# Fitting a helical minibinder to a Nostoc tetratricopeptide repeat protein

Target, a tetratricopeptide repeat protein from Nostoc sp. (possibly one domain of it): MQQEFDDEIAYYEKAINIYSSLNNPHQAGNSYNNLGNVYQAKQDFQNAAECYQVAYEIYSNFQDWSNASQTLGKWGRVLEAQENYAQALPIFIRGLAIGLQHYQDSIGYYINALARMLQQVGERQFQVIWREATGEECAGEVHEAIWAARDELG

Starting design, an 87-residue minibinder: DRRRRRRRRRLLRLLERQADRLEALDRRLNRIDAELDSDFDSDSSSGGGGGSSSDKRQERRMLMVFREEALQILNFLEQQYEEEIAR

Co-folded model of the target and the binder:
Amino acid sequence: MQQEFDDEIAYYEKAINIYSSLNNPHQAGNSYNNLGNVYQAKQDFQNAAECYQVAYEIYSNFQDWSNASQTLGKWGRVLEAQENYAQALPIFIRGLAIGLQHYQDSIGYYINALARMLQQVGERQFQVIWREATGEECAGEVHEAIWAARDELG
Amino acid sequence: DRRRRRRRRRLLRLLERQADRLEALDRRLNRIDAELDSDFDSDSSSGGGGGSSSDKRQERRMLMVFREEALQILNFLEQQYEEEIAR
């Protein structure tokens, strides 16, 4: 188990170097995402988050919204696993925005993630962080969906 | 199961070998580029483009083809590995 993680890490580090030297940044993004998955499996959440952040930036730069959304979800969940809700919440807000604008299949996932955040930090702190991230309070149909999903968590 | 773990490990070894091949090709290409720069900077005209520099340029072209082929194989193996992990 530990040797398999070490072998995978070694491979993806080589892949990152190869794709970077060949000026193939999108494939380097794939390698960062996969390296993040290995670190997450090891429960090395700090290194996982760093890998997912780099992968997300690459995918976003290529307007690859499907991969950007999937990577954001993983990044947010790693922060959530660290109980770092203040940093996880802006990540999940970004994922919802991508879903609403570019990748509708992911909307439900992010509504549920934001509902978990609402349950953990409470309504007041949720709105503070939301306002800091977006410039306005969470309102309207998005508010309705998140609060309803929070109520389903019981 | 045990068969899936064996296939996954085999694919990872193939990935590692192909990555090593790409790194070696890249090192050879960098060395040839450095030699071509040095020969051009220090070499007086020998009365033609033949000889050592022409051979190096031909080798460079061949290595670039091999690198592209190796990259395609790496991408294929990566797809196989990702499918195996997802199963």
């Amino acid at each position: 188990m530990q040797q398999e993680f070490d072998d995978e890490i070694a491979y993806y580090e080589k892949a990152i170097n190869i794709y970077s030297s060949l000026n193939n940044p999108h494939q380097a993004g794939n390698s960062y995402n996969n390296l993040g998955n290995v670190y997450q499996a090891k429960q090395d959440f700090q290194n996982a988050a760093e890998c997912y952040q780099v992968a997300y930036e690459i995918y976003s730069n290529f307007q690859d919204w499907s991969n950007a959304s999937q990577t954001l979800g993983k990044w947010g969940r790693v922060l959530e696993a660290q109980e770092n809700y203040a940093q996880a919440l802006p990540i999940f807000i970004r994922g919802l925005a991508i879903g609403l604008q570019h990748y509708q299949d992911s909307i439900g996932y992010y509504i549920n993630a934001l509902a978990r955040m609402l349950q953990q930090v409470g309504e007041r702190q949720f709105q503070v962080i939301w306002r800091e991230a977006t410039g306005e309070e969470c309102a309207g149909e998005v508010h309705e969906a998140i609060w309803a999903a929070r109520d389903e968590l019981g | 199961d045990r068969r899936r773990r064996r296939r996954r490990r085999r694919l990872l070894r193939l990935l590692e070998r192909q990555a090593d091949r790409l790194e070696a090709l890249d090192r050879r290409l960098n060395r040839i580029d450095a030699e071509l720069d040095s020969d051009f900077d220090s070499d007086s005209s020998s009365g033609g483009g033949g000889g050592s520099s022409s051979d190096k340029r031909q080798e460079r072209r061949m290595l670039m083809v091999f690198r592209e082929e190796a990259l395609q194989i790496l991408n294929f193996l990566e797809q196989q590995y990702e499918e195996e992990i997802a199963r």

The site lies mostly along the target's first helix. Acidic Glu4, Asp7 and Glu8 lead into Tyr11 and Lys14, then a greasier stretch of Ile18, Tyr19 and Leu22, with Asn34 nearby. Two binder helices lie against this surface.

All structures and outcomes here are computed by a prediction model, not measured. Each candidate is built on the template, meaning the best design so far, and compared with it. Replacements always refer to binder positions.

## The surface from target Tyr11 to Ile18 and Tyr19

The first candidate combines E16K, L22Q, D26E and E78K, and it underperforms badly in silico. No reliable pose emerges, so only the old contacts offer clues. Binder Glu78 packs against target Tyr11 and Tyr19 and hydrogen-bonds to both, but lysine cannot accept those bonds. Glutamine also makes binder Leu22's contact with target Ile18 more polar. Binder positions 16 and 26 only graze the target in the template.

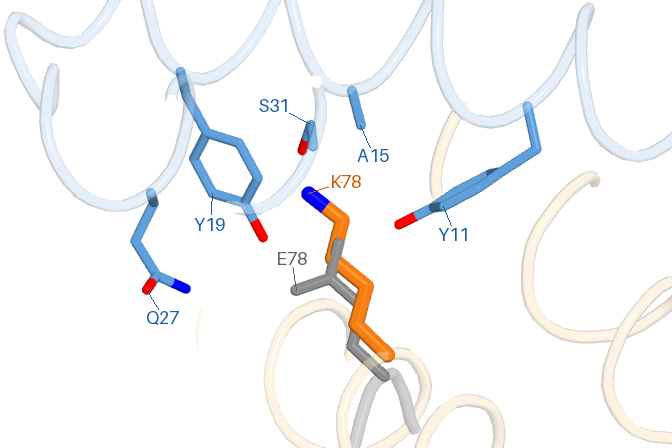
E78K overlaid on the template's pose near target Tyr11 and Tyr19, with the old side chain gray, the new one orange and target residues blue. The close-ups each come from a single predicted structure, whose polar contacts are dashed; the text follows the consensus of the predictions, so the two can differ.

With E16D, E23L, L71M and L74K, the next candidate also falls far below the template in silico. Binder Leu74 rests on target Tyr11, and Leu71 on target Tyr19 and Leu22. Methionine stays nonpolar, whereas Lys74 may push a charge into that packing. Without a dependable pose, this remains an inference.

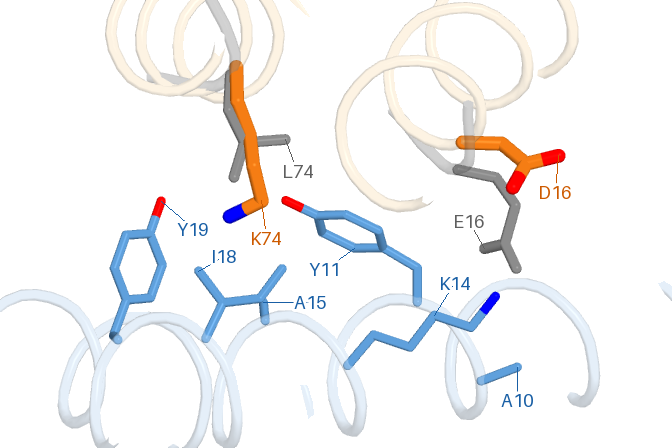
E16D and L74K overlaid on the template's pose near target Tyr11, Lys14 and Ile18.

E16M, L22F, E23I and D26Y together perform about level with the template in silico. On the binder's first helix, Met16 now packs against target Ala10, Tyr11 and Lys14, Phe22 reaches target Leu22 as well as Ile18, and Tyr26 settles on target Ser21. Binder Tyr81 also gains packing on target Glu8. However, position 23 keeps only target Ile18, losing Lys14, and binder Arg67 leaves target Leu22. The gains and losses may cancel, and the starting design remains the template.

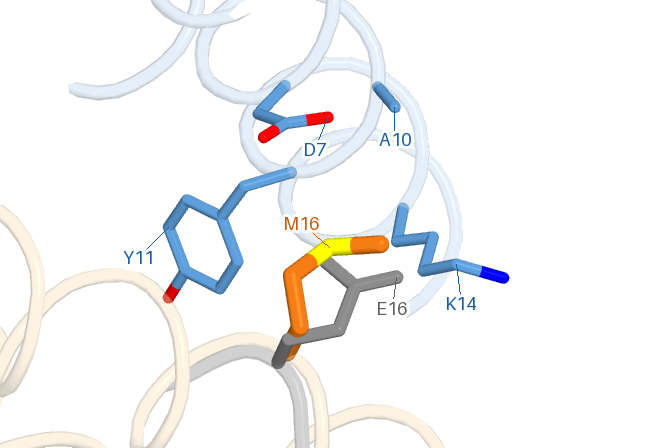
E16M beside target Asp7, Ala10, Tyr11 and Lys14.

The combination R9E, L22H, E23L and L74Y underperforms heavily in silico, with no trustworthy pose. Binder Arg9 forms a salt bridge with target Glu4, which glutamate would turn into repulsion. Histidine offers target Ile18 a more polar partner than leucine, and tyrosine adds bulk against target Tyr11. Any of these could contribute.

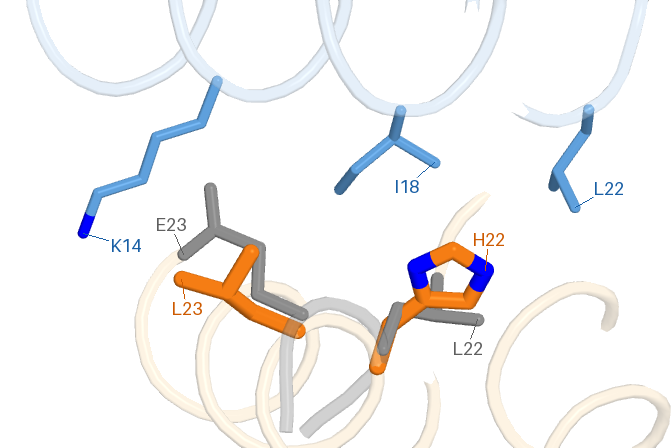
E23L and L22H overlaid on the template's pose near target Lys14, Ile18 and Leu22.

L12D, E16F, E23Q and L74Y likewise leave the candidate far behind in silico, and the model cannot place it with confidence. Binder Leu12 lies across target Asp7, Glu8 and Tyr11. Aspartate would shorten that side chain and put a negative charge beside two others, although the recurring L74Y is also a suspect.

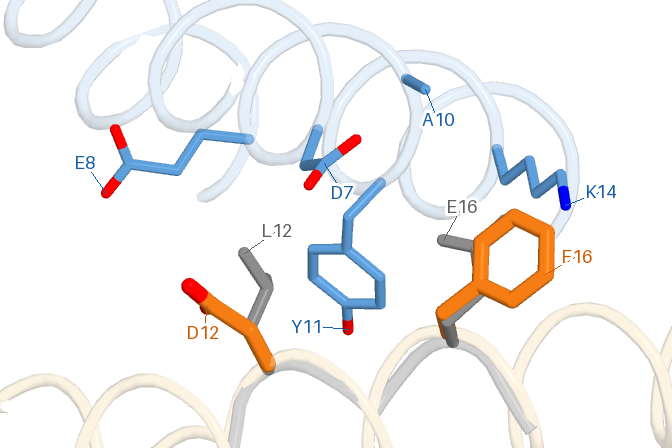
L12D and E16F overlaid on the template's pose near target Asp7, Glu8 and Tyr11.

The candidate carrying E23L and N75Q outperforms the template in silico. Binder Leu23 packs on target Lys14 and Ile18 as glutamate did, but its nonpolar side chain plausibly suits isoleucine and the hydrocarbon stem of lysine better. Binder Asn75's hydrogen bond to target Tyr19 disappears, with Gln75 merely brushing target Tyr19, Asn24 and Gln27. Neither replacement is isolated, so the credit belongs to the pair, and both enter the new template.

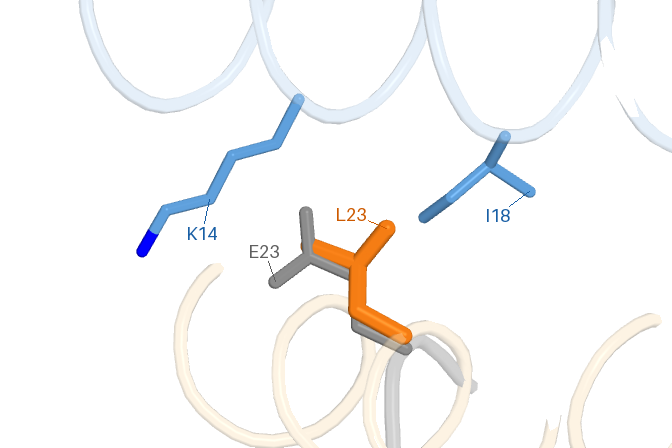
E23L against target Lys14 and Ile18.

## Target Tyr11 and its charged neighbors

R9N with L15I underperforms sharply in silico and yields no convincing pose. In the updated template, binder Arg9 hardly reaches target Glu4, while binder Leu15 packs on target Tyr11. Isoleucine branches closer to the backbone and may fit the ring less well, and asparagine removes a positive charge near an acidic patch. These modest contacts do not readily explain so large a drop.

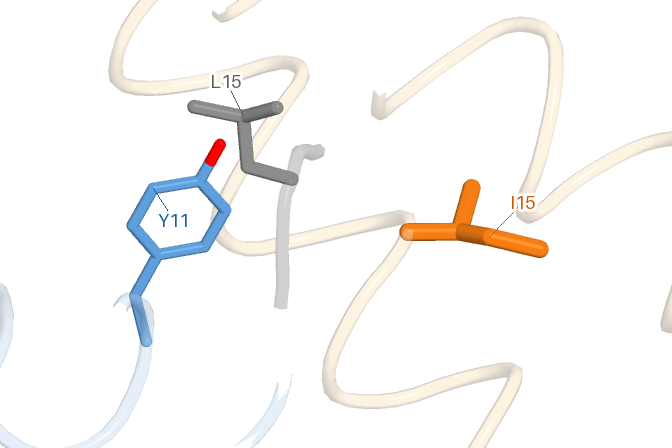
L15I beside target Tyr11.

Next come E16S, A19M, R67A and E78L, which underperform by a wide margin in silico. The model finds no settled pose. Binder Glu16 forms a salt bridge with target Lys14 in this template, and serine gives that up. Alanine shortens binder Arg67's reach to target Leu22, while Leu78 cannot hydrogen-bond to either target tyrosine. Methionine may also crowd the spot where little binder Ala19 meets target Tyr11 and Lys14.

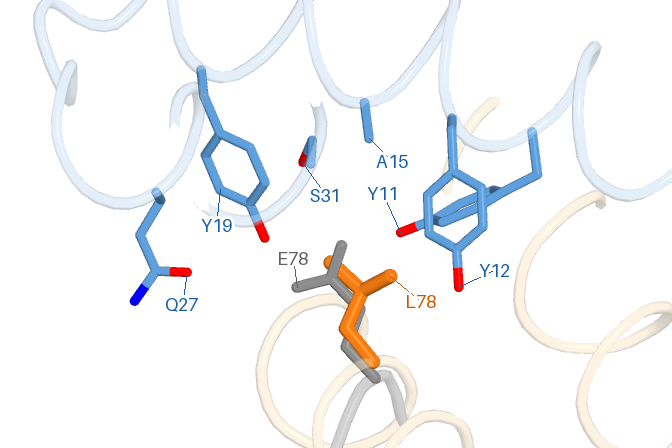
E78L overlaid on the template's pose near target Tyr11 and Tyr19.

A candidate with L12S, E16D, D20E and L74E fares far worse than the template in silico, again without a credible pose. Binder positions 16 and 20 remain acidic, though their reach toward target Lys14 changes. The harsher changes are probably at binder Leu12 and Leu74, where polar side chains replace two leucines that pack on target Tyr11.

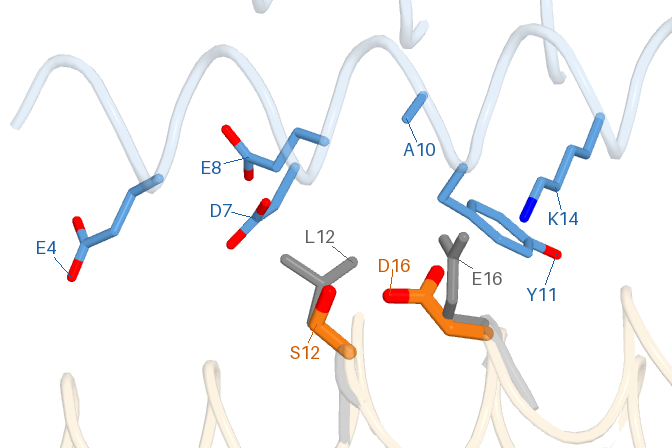
L12S and E16D overlaid on the template's pose near target Asp7, Glu8, Tyr11 and Lys14.

E16Q, L74Q, Y81F and E82M produce severe underperformance in silico and an uncertain pose. Binder Gln16 lacks the charge for the salt bridge to target Lys14, Phe81 lacks the hydroxyl that bonds to target Glu8, and Met82 is a poor substitute for glutamate's hydrogen bond to target Asn34. Gln74 also makes the packing on target Tyr11 more polar, so the causes cannot be separated.

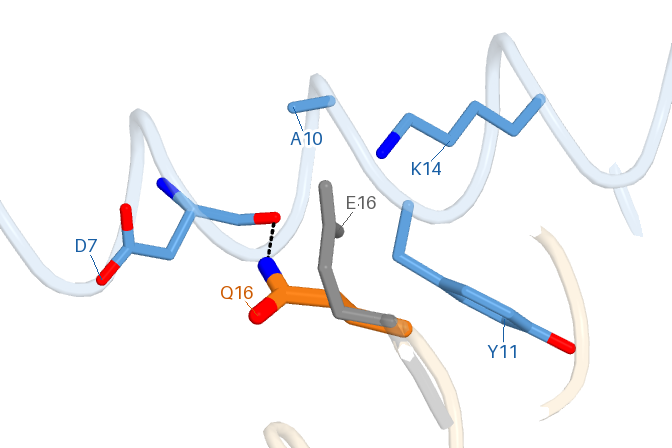
E16Q near target Asp7, Ala10, Tyr11 and Lys14.

## Where the binder's second helix meets the target

Pairing R67Y with L74T underperforms strongly in silico. Binder Arg67 packs against target Leu22, presumably through its flexible stem, which a rigid ring may not imitate. Threonine is shorter and more polar than binder Leu74 and could leave a gap beside target Tyr11. There is no reliable pose to check either idea.

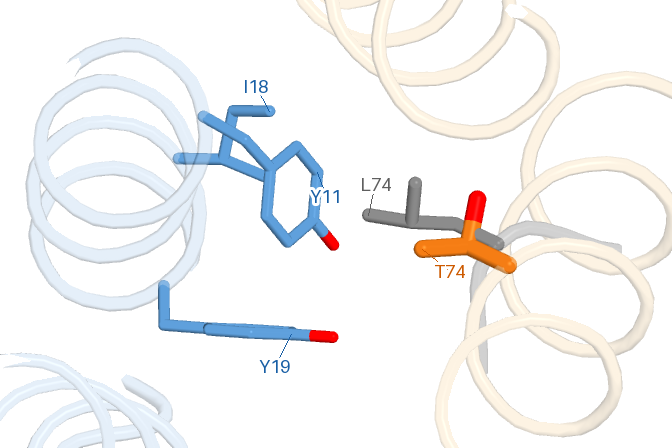
L74T near target Tyr11, Ile18 and Tyr19.

L74F plus Y81R also underperforms greatly in silico. This time the new contacts are available, and they look attractive. Binder Phe74 packs on target Tyr11, Ala15, Ile18 and Tyr19, while Arg81 exchanges tyrosine's hydrogen bond and packing for a salt bridge with target Glu8. Yet binder Ala19 and Glu78 both lose their packing on target Tyr11. The larger ring may be wedging its neighbors away, though Y81R could share responsibility. Touching more residues does not guarantee better predicted binding.

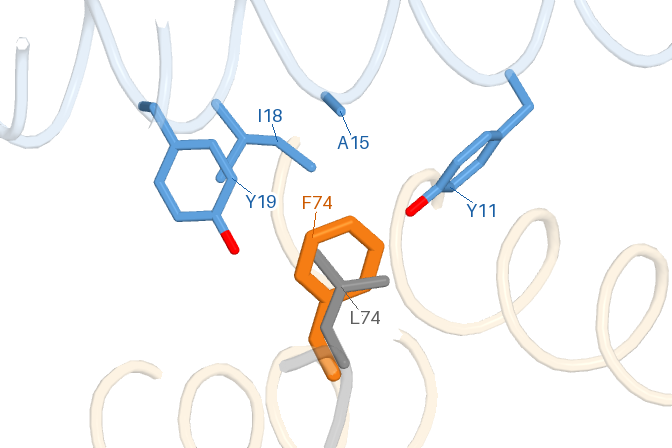
L74F among target Tyr11, Ala15, Ile18 and Tyr19.

With E16M, L74K, Y81Q and E82K, the candidate trails the template by a long way in silico and has no dependable pose. Binder Met16 appeared earlier in a candidate that held level, making it a weaker suspect. On the second helix, Lys74 again brings charge to target Tyr11, Gln81 removes the ring lying on target Glu8, and Lys82 reverses the charge facing target Asn34.

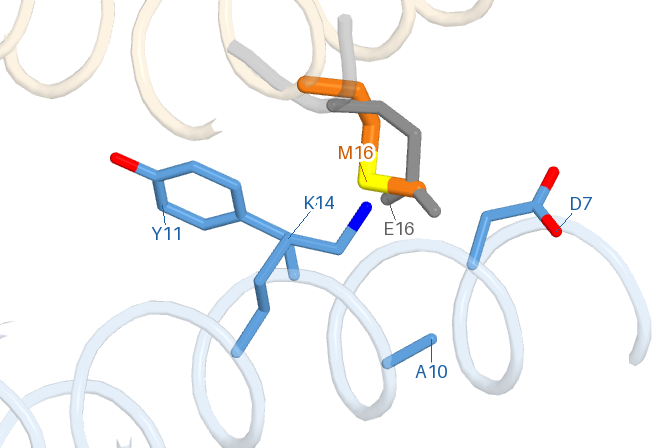
E16M near target Asp7, Ala10, Tyr11 and Lys14.

## Both flanks of target Tyr11

L12K, L15Q, A19E and Y81F underperform drastically in silico, leaving the pose unresolved. Binder Leu12, Leu15 and Ala19 form a nonpolar stripe along the first helix, and each touches target Tyr11. Lysine might suit the target's nearby acids, and glutamate its Lys14, but making the whole stripe polar probably costs more than such pairings return. Binder Phe81 also forfeits the hydrogen bond to target Glu8.

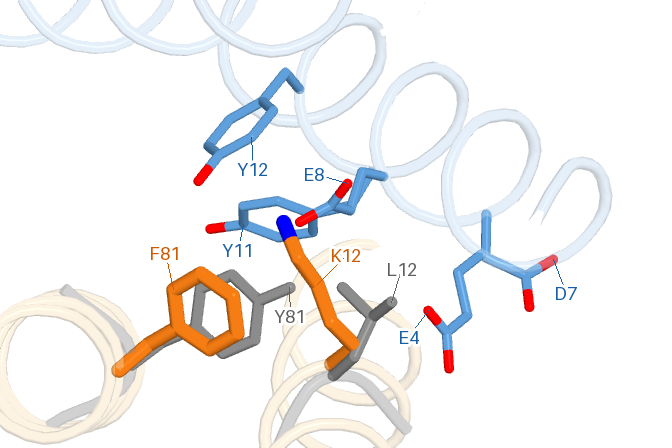
L12K and Y81F overlaid on the template's pose near target Asp7, Glu8 and Tyr11.

The two replacements R67E and E78M underperform substantially in silico, with no secure pose. Binder Glu67 puts a shorter, acidic side chain by target Leu22. Methionine could supply some of binder Glu78's packing, but not its carboxylate's hydrogen bonds to target Tyr11 and Tyr19. Together with the lysine and leucine candidates, this suggests those bonds matter, although position 78 never changes alone.

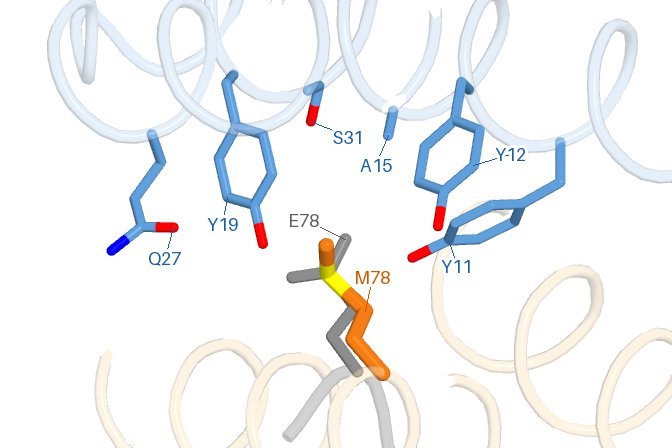
E78M near target Tyr11, Tyr19 and Gln27.

Combining R8E, E16R, L71I and L74I leads to another steep drop in silico, and no pose is convincing. Two salt bridges become like-charge pairings: binder position 8 with target Glu8, and binder position 16 with target Lys14. The isoleucines preserve hydrophobicity but alter the shapes presented to target Leu22 and Tyr11.

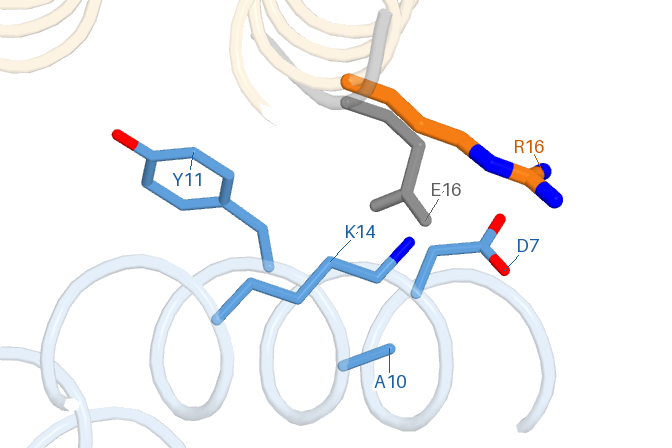
E16R overlaid on the template's pose near target Asp7, Tyr11 and Lys14.

The candidate with L12F, L22Q, L23N and E78K underperforms deeply in silico, and its placement is unreliable. Both binder leucines covering target Ile18 become polar amides, and Lys78 again removes the acceptor for the target's tyrosine hydroxyls. Binder Phe12 adds bulk near target Asp7, Glu8 and Tyr11, with an effect that cannot be separated from the rest.

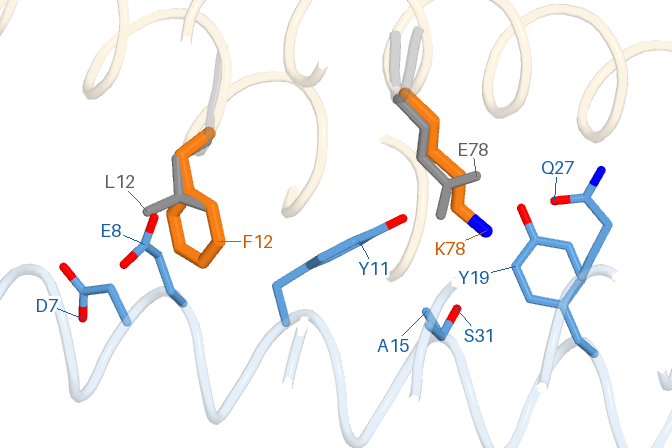
E78K and L12F overlaid on the template's pose near target Glu8, Tyr11 and Tyr19.

E16L, F40A, M62R and F66E together outperform the template in silico, and all are kept. Binder Leu16 trades the salt bridge with target Lys14 for packing on target Asp7, Ala10 and Tyr11, plausibly extending the nonpolar stripe. Binder Arg8 gains a salt bridge with target Glu4, while binder Leu12 loses contact with target Tyr11. Positions 40, 62 and 66 make no lasting target contact before or after, but removing their large hydrophobic side chains could affect the binder's own structure. The gain therefore cannot be assigned to E16L alone.

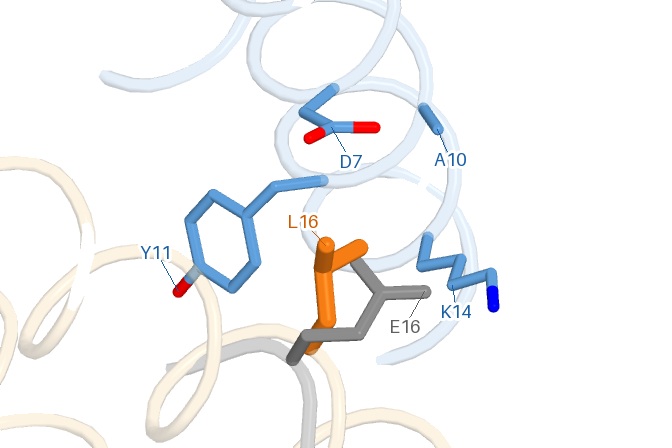
E16L beside target Asp7, Ala10, Tyr11 and Lys14.

## The interface as a whole

The best design carries E16L, E23L, F40A, M62R, F66E and N75Q. It outperforms the starting design in silico and has a confidently predicted interface.

Final design: DRRRRRRRRRLLRLLLRQADRLLALDRRLNRIDAELDSDADSDSSSGGGGGSSSDKRQERRRLMVEREEALQILQFLEQQYEEEIAR

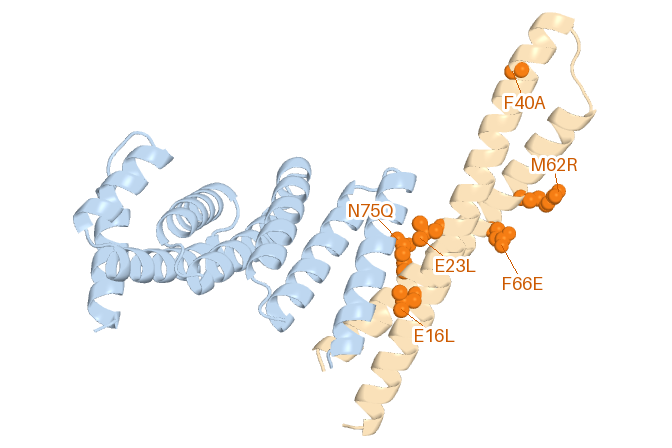
The final complex, with the target pale blue, the binder pale orange and side chains that differ from the start as orange spheres.

The predictions favor a nonpolar cradle around target Tyr11, formed by binder Leu15, Leu16, Ala19 and Leu74, with Leu12 alongside on target Asp7 and Glu8. Binder Leu22 and Leu23 cover target Ile18, while Leu71 and Arg67 meet target Leu22. Every candidate that replaces binder Leu12, Leu74 or Glu78 does much worse, though always with other replacements present.

The favored polar contacts are binder Glu78 accepting hydrogen bonds from target Tyr11 and Tyr19, binder Tyr81 bonding to target Glu8, and binder Glu82 bonding to target Asn34. Binder Arg5 and Arg8 pair with target Glu4, and binder Asp20 with target Lys14.

For better predicted binding, keep position 19 small, keep leucine at 74 and glutamate at 78, and use medium-sized nonpolar side chains at 16 and 23. Avoid polar replacements within the leucine packing, extra bulk at 74, acids facing the target's acidic patch and positive charges facing its Lys14.